The starting design is a 63-residue minibinder that lays its second strand alongside a strand of its target, N-formylglutamate amidohydrolase from Gammaproteobacteria, and rests a helix against a target helix.

Target sequence: RLPDFNLGTNAGASCDPALAARLEAVCAAAEGYSHVLNGRFKGGHITRHYGQPEQHVHAVQLELAQCTYMDEQAPFAYRADLAEATRAVIRELLESLLAWGRERYA

Starting design: MLRAIIERDDEERTLGIVMILDRDDDGDVPDDAVERALDAIMEVMENGTRKEISMSDDDDDDD

Backbone model:
Amino acid sequence: RLPDFNLGTNAGASCDPALAARLEAVCAAAEGYSHVLNGRFKGGHITRHYGQPEQHVHAVQLELAQCTYMDEQAPFAYRADLAEATRAVIRELLESLLAWGRERYA
Amino acid sequence: MLRAIIERDDEERTLGIVMILDRDDDGDVPDDAVERALDAIMEVMENGTRKEISMSDDDDDDD
């Protein structure tokens, strides 16, 4: 069974480890959702290509299980109530990423 | 700049979101960047169309 949120950092190479830790903490605080860091999804070509933290470019890949916002069985109905709850967690992830960037490069 | 690359994978039953924070350039992230990224993500959740968005103060006017 897929975790709800899989954060991928190319095994730590695509972003500052402090950023990865902050985003993982957001997922850990999100009650009712499972997560993993660098589980099945460590990041694809895009994450490896853009993630150059030594050059101040940080890439983190989120693989979100579709069951967090839709039914897993046909007809795979979109669930707006689930999607709104998932949106709130994704908002915290994006806000934490931006807040980290402001702190790191202040 | 904040960039998001969003793609739904119906074979893996996932939505992939690559969040990229680029501090190598001079631009700050616009105040509405999180909302714009969320709107794009929610559209891909429902409709499955791949999206790539970039948000920078330097690039807010794309006319």

Binder residues 13 to 23 form a ladder of backbone hydrogen bonds with target residues 66 to 56, while the binder's helix covers target Arg87, Ile90, Arg91 and Leu94. Structures and outcomes alike are computed rather than measured, each effect coming from a comparison of modelled interfaces. Every trial mutates the current lead, initially the starting design.

Trial 1. Binder Asp22 lies against target Val57. What does Asp22Pro do?

Result: Predicted affinity is about the same, and the mutation is not kept. Proline only grazes target His56 and Val57, suggesting that the aspartate's packing contributes little.

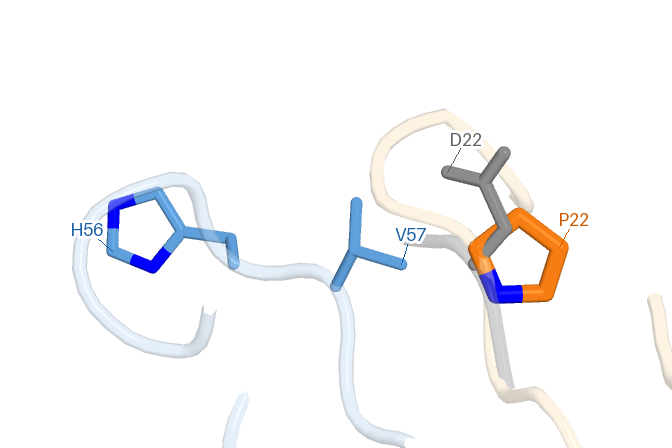
Asp22Pro, with the old side chain gray, the new one orange, and target His56 and Val57 blue. In every panel, a dashed line is a polar contact in that particular model; the text goes by what most predictions agree on, which may be fewer bonds.

Trial 2. Binder Val18 touches target Ile46 and Gln61, while binder Arg23 hydrogen-bonds to the backbones of target His56 and Gly101 and touches Tyr105. What follows from Val18Ala with Arg23Asn?

Result: The predicted effect is neutral, so the lead stands. Ala18 retains only target Ile46. Asn23 trades the bond to target Gly101 for another to His56, so gains and losses may cancel.

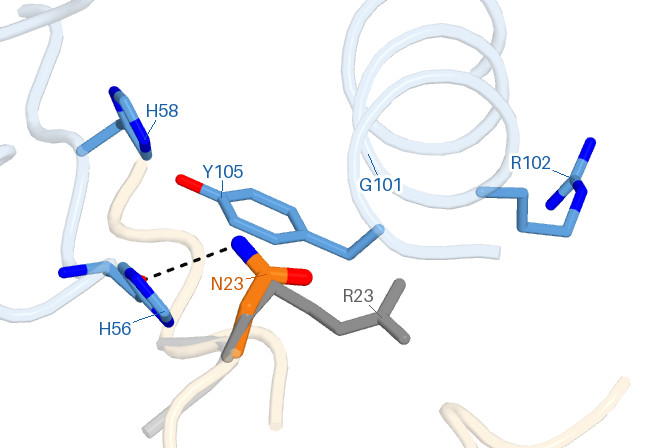
Arg23Asn beside target His56, Gly101 and Tyr105.

Trial 3. Binder Gly16 scarcely reaches target Leu62 and Glu63. How does Gly16Arg fare?

Result: Predicted affinity increases, and this becomes the current lead. Arginine lies against target Gln61 and Glu63 and forms a salt bridge with the latter. It probably helps by filling an empty site with a complementary charge.

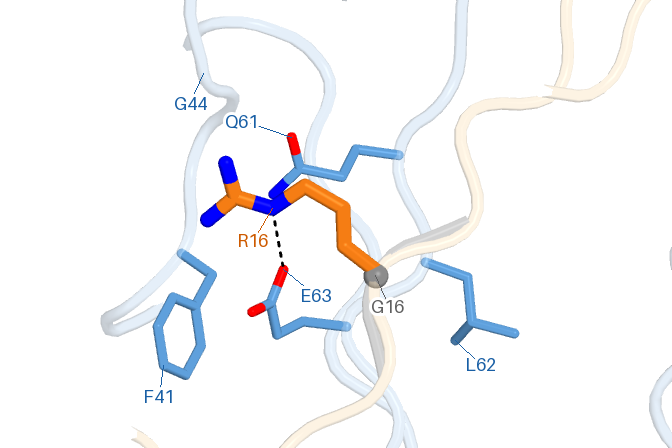
Gly16Arg beside target Gln61, Leu62 and Glu63.

Trial 4. Binder Leu2, on the first strand, touches target Leu98. What happens with Leu2Arg?

Result: The predicted effect is negative, and leucine stays. Arginine still reaches target Leu98, but a charged group probably suits that nonpolar neighbor less well.

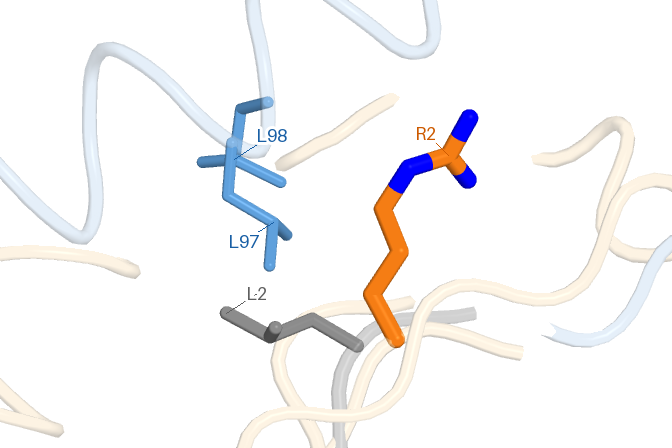
Leu2Arg near target Leu97 and Leu98.

Trial 5. Binder Ile17 meets target Leu62 through both backbone and side chain. What does Ile17Trp do?

Result: Predicted affinity decreases. Tryptophan additionally reaches target Ile90 and Leu94, but binder Leu15 and Met19 lose their packing against target Leu64 and Leu94, respectively. The large ring may crowd its neighbors.

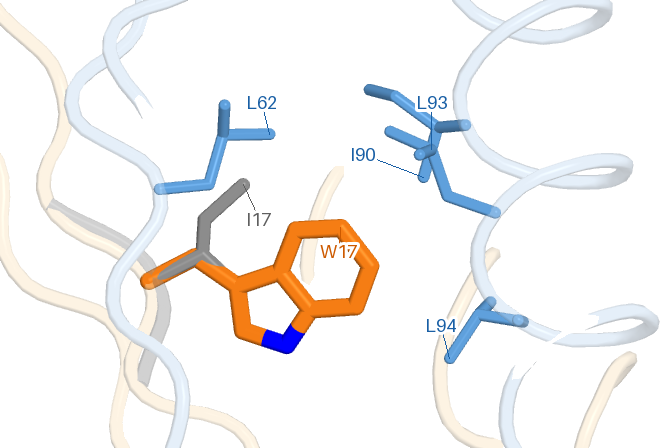
Ile17Trp among target Leu62, Ile90 and Leu94.

Trial 6. Binder Arg23 contacts target His56, Gly101 and Tyr105, and Ala37 on the binder's helix just brushes target Leu94. How do Arg23Phe and Ala37Val fare together?

Result: Predicted affinity holds steady, and neither is kept. Val37 settles against target Leu94 and Phe23 against target Gly101 and Tyr105, perhaps offsetting the hydrogen bonds lost at position 23.

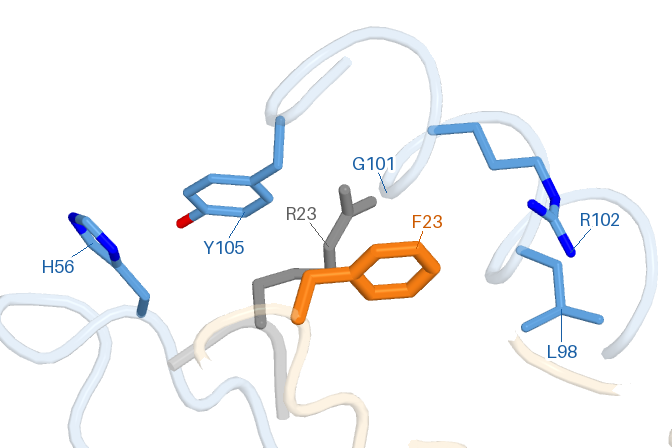
Arg23Phe near target His56, Gly101 and Tyr105.

Trial 7. At the same loop arginine, what does Arg23Tyr do alone?

Result: The predicted effect is neutral, leaving the lead unchanged. Tyrosine keeps the backbone bond to target His56 and rests against Gly101 and Tyr105, apparently an even trade for arginine's contacts.

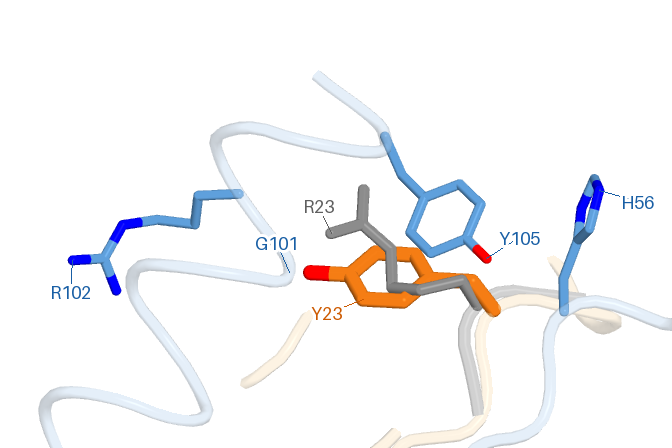
Arg23Tyr near target His56, Gly101 and Tyr105.

Trial 8. Binder Thr14 touches target Phe41 and hydrogen-bonds to Glu63 and Gln66, while binder Val18 touches target Ile46 and Gln61. What comes of Thr14Ser with Val18Asp?

Result: Predicted affinity hardly moves, and the pair is dropped. Ser14 keeps only target Glu63. Asp18 retains valine's partners and adds a hydrogen bond to target Gln61, which may help accommodate its charge.

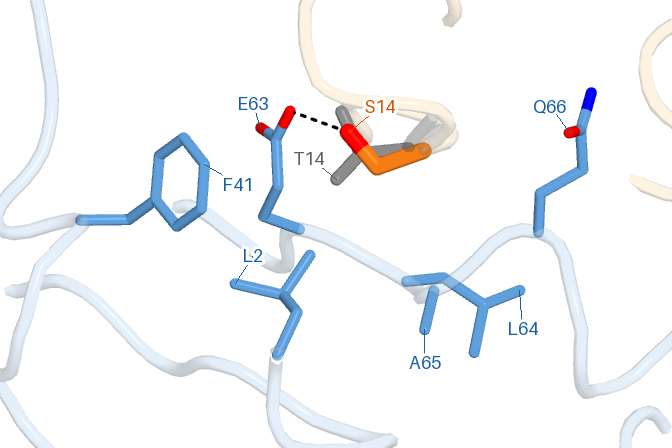
Thr14Ser beside target Phe41, Glu63 and Gln66.

Trial 9. Met45, on the binder's helix, touches target Tyr69 and Thr86. What is the effect of Met45His?

Result: Predicted affinity decreases. Histidine exchanges target Thr86 for Tyr78, and binder Met42 loses target Ala83 and Arg87. A polar ring may fit this site less well than a nonpolar side chain.

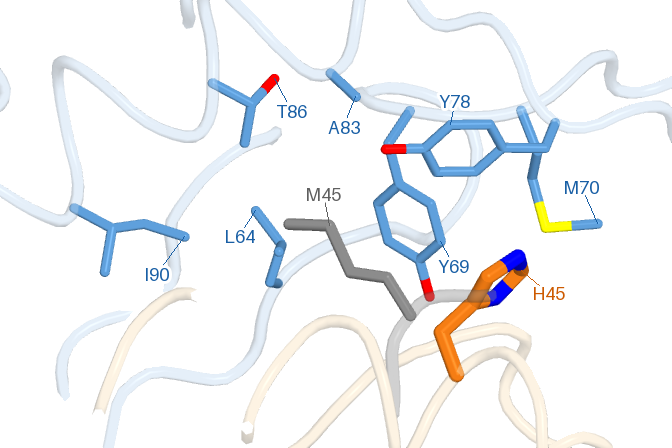
Met45His among target Tyr69, Tyr78 and Thr86.

Trial 10. Binder Thr14 contacts target Phe41, Glu63 and Gln66. What does Thr14Ser do alone?

Result: There is no clear predicted effect, so threonine stays. Serine loses target Phe41 and Gln66 but still hydrogen-bonds to Glu63, suggesting that threonine's methyl group is dispensable.

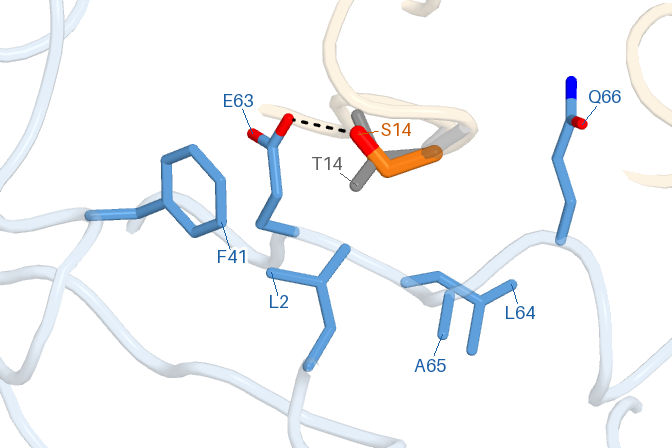
Thr14Ser with target Phe41, Glu63 and Gln66.

Trial 11. Binder Arg16 touches target Gln61 and pairs with Glu63, while binder Met42 lies against target Ala83 and Arg87. How does Arg16Tyr with Met42Glu fare?

Result: The predicted effect is negative. Tyr16 touches target Glu63 without a salt bridge, and Glu42 swaps its packing for a salt bridge to target Arg87. Either loss could be responsible.

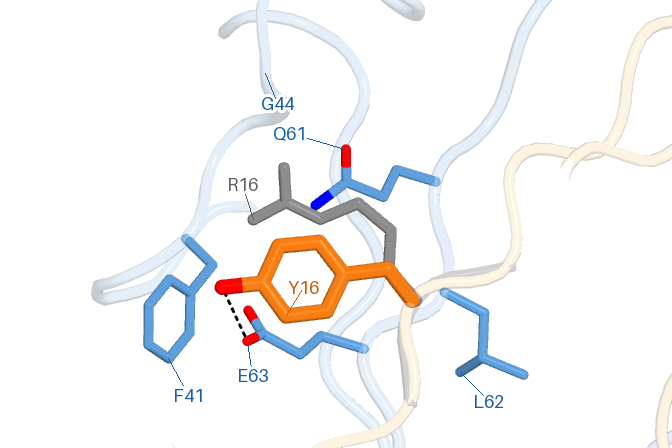
Arg16Tyr beside target Gln61 and Glu63.

Trial 12. Binder Leu15 nestles against target Leu64 and Tyr69, and binder Glu46 touches target Tyr78. What happens with Leu15Asp and Glu46Arg?

Result: Together they decrease predicted affinity. Asp15 gains hydrogen bonds to target Gln66 and Tyr69 but no longer packs against Leu64, while Arg46 still touches target Tyr78. Placing a charge in leucine's nonpolar site is a plausible cause, though neither mutation is tested alone.

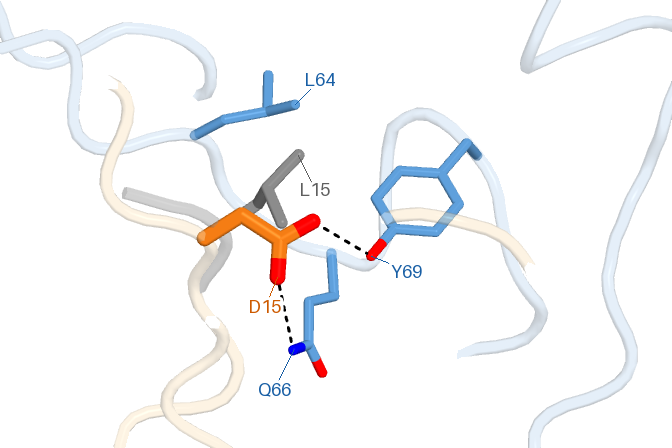
Leu15Asp among target Leu64, Gln66 and Tyr69.

Trial 13. Binder Met45 touches target Tyr69 and Thr86, and binder Glu46 touches target Tyr78. What do Met45Val and Glu46Leu do?

Result: Predicted affinity stays level, and neither is kept. Both new side chains meet target Tyr78, and Val45 retains target Tyr69. Binder Met42 loses the same contacts as with Met45His, so that loss alone probably does not explain histidine's outcome.

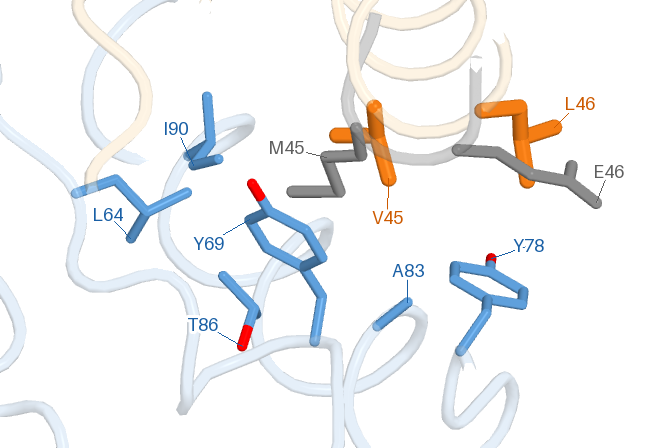
Met45Val and Glu46Leu near target Tyr69, Tyr78 and Thr86.

Trial 14. Binder Ile20, on the pairing strand, leans on target Tyr50. How does Ile20Arg fare?

Result: The predicted effect is negative. Arginine keeps target Tyr50 and adds Val57, but hydrogen bonds from elsewhere in the binder to target Tyr50 and Gln66 disappear. The long, charged side chain may disturb the fit.

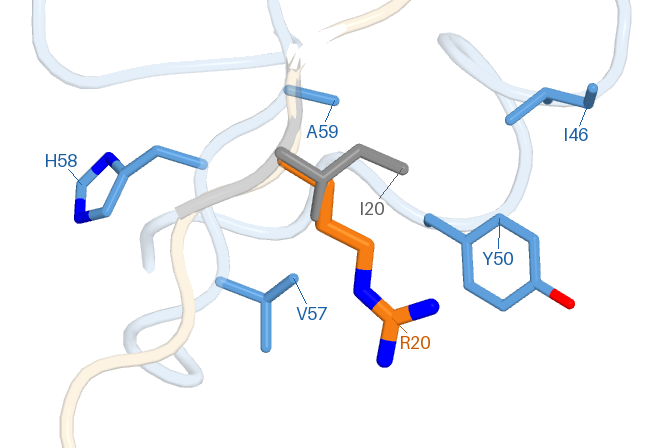
Ile20Arg near target Ile46, Tyr50 and Val57.

Trial 15. Binder Asp22 touches target Val57, and binder Arg23 contacts target His56, Gly101 and Tyr105. What follows from Asp22Asn with Arg23Leu?

Result: The predicted effect is positive, and both join Gly16Arg in the current lead. Asn22 keeps target Val57. Leu23 gives up arginine's hydrogen bonds and lies against target Gly101, Arg102 and Tyr105, while binder Asp24 gains a bond to target His56. The loop may sit more snugly, but the credit belongs to the pair.

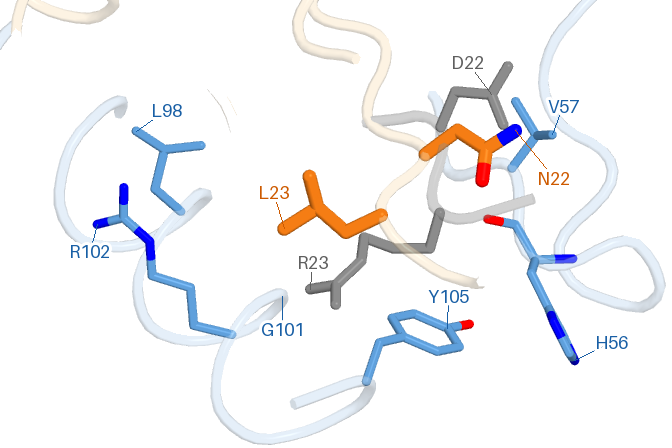
Arg23Leu and Asp22Asn near target Val57, Gly101, Arg102 and Tyr105.

Trial 16. Binder Ala4, on the first strand, has no lasting target contact, while binder Leu23 touches target Gly101, Arg102 and Tyr105. What do Ala4Leu and Leu23Ile do?

Result: Predicted affinity decreases. Leu4 only skims target Leu94. Ile23 regains the backbone bond to target His56 but loses Gly101 and Arg102, which may be the greater cost.

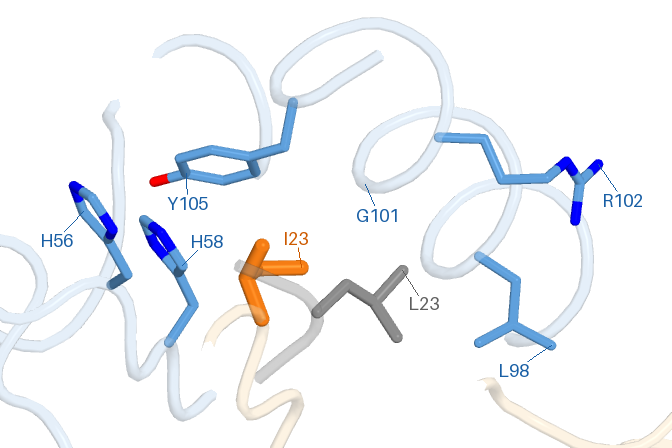
Leu23Ile near target His56, Gly101, Arg102 and Tyr105.

Trial 17. With binder Leu23 on that same target helix, what does Leu23Ile do alone?

Result: By itself it decreases predicted affinity. Isoleucine contacts target His56 and Tyr105 but misses Gly101 and Arg102. Branching next to the backbone probably keeps it from lying as leucine does.

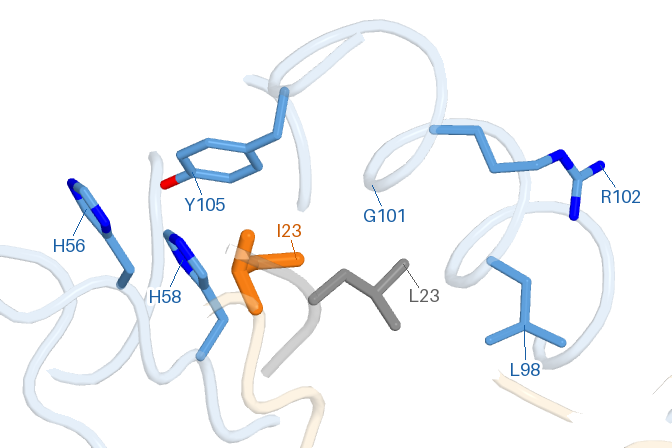
Leu23Ile with target His56, Gly101, Arg102 and Tyr105.

Trial 18. Binder Leu21 pairs its backbone with target His58 and touches Leu97. What is the effect of Leu21Ile?

Result: Predicted affinity is essentially unchanged, so leucine stays. Isoleucine keeps both contacts and adds target Leu98, perhaps balancing binder Leu23's lost contact with target Tyr105.

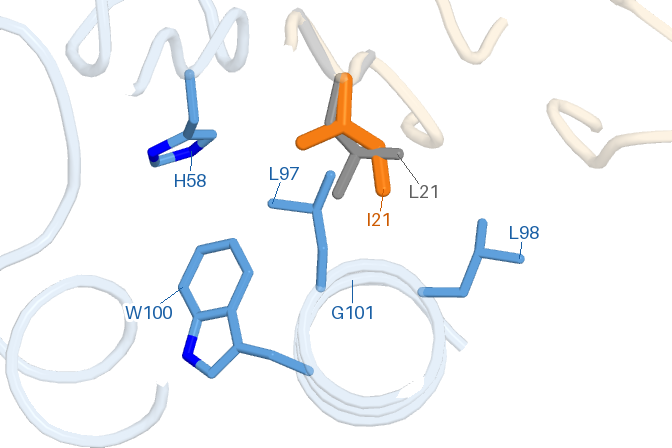
Leu21Ile beside target His58, Leu97 and Leu98.

The best design overall comes from trial 15 and carries Gly16Arg, Asp22Asn and Arg23Leu. Its predicted affinity is far higher than the starting design's, and its interface is modelled with confidence.

Final design: MLRAIIERDDEERTLRIVMILNLDDDGDVPDDAVERALDAIMEVMENGTRKEISMSDDDDDDD

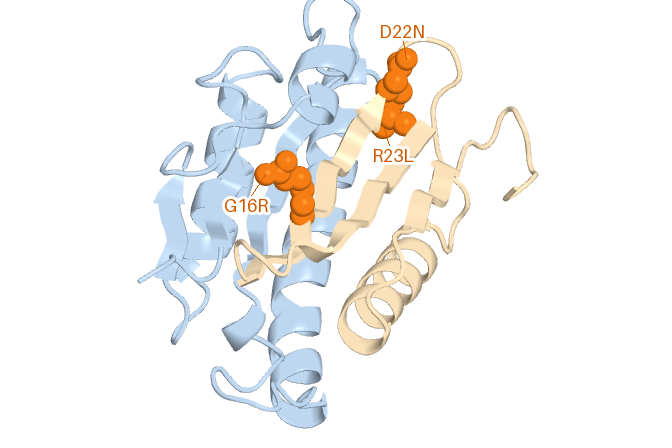
The final complex, with the target pale blue, the binder pale orange, and side chains that differ from the start as orange spheres.

The predictions favor a binder whose strand pairs with target residues 56 to 66 and presents medium-sized nonpolar side chains at binder positions 15, 17, 19, 20 and 21, with arginine at 16 facing target Glu63. In the following loop they favor Leu23, introduced alongside Asn22, against the target helix. The binder's own helix supplies nonpolar packing through Val34, Leu38, Ile41, Met42 and Met45, and salt bridges to target Arg87 through Glu35 and Asp39, although of these only positions 42 and 45 are varied.

Binder positions 14, 18, 21 and 22 appear to tolerate some change, and position 23 accepts aromatic rings without predicted gain. The predictions disfavor arginine at the nonpolar positions 2 and 20, tryptophan at 17, histidine at 45 and isoleucine in place of Leu23. Less certainly, since the mutations come in pairs, they also argue against aspartate at 15 and against giving up Arg16's salt bridge or Met42's packing.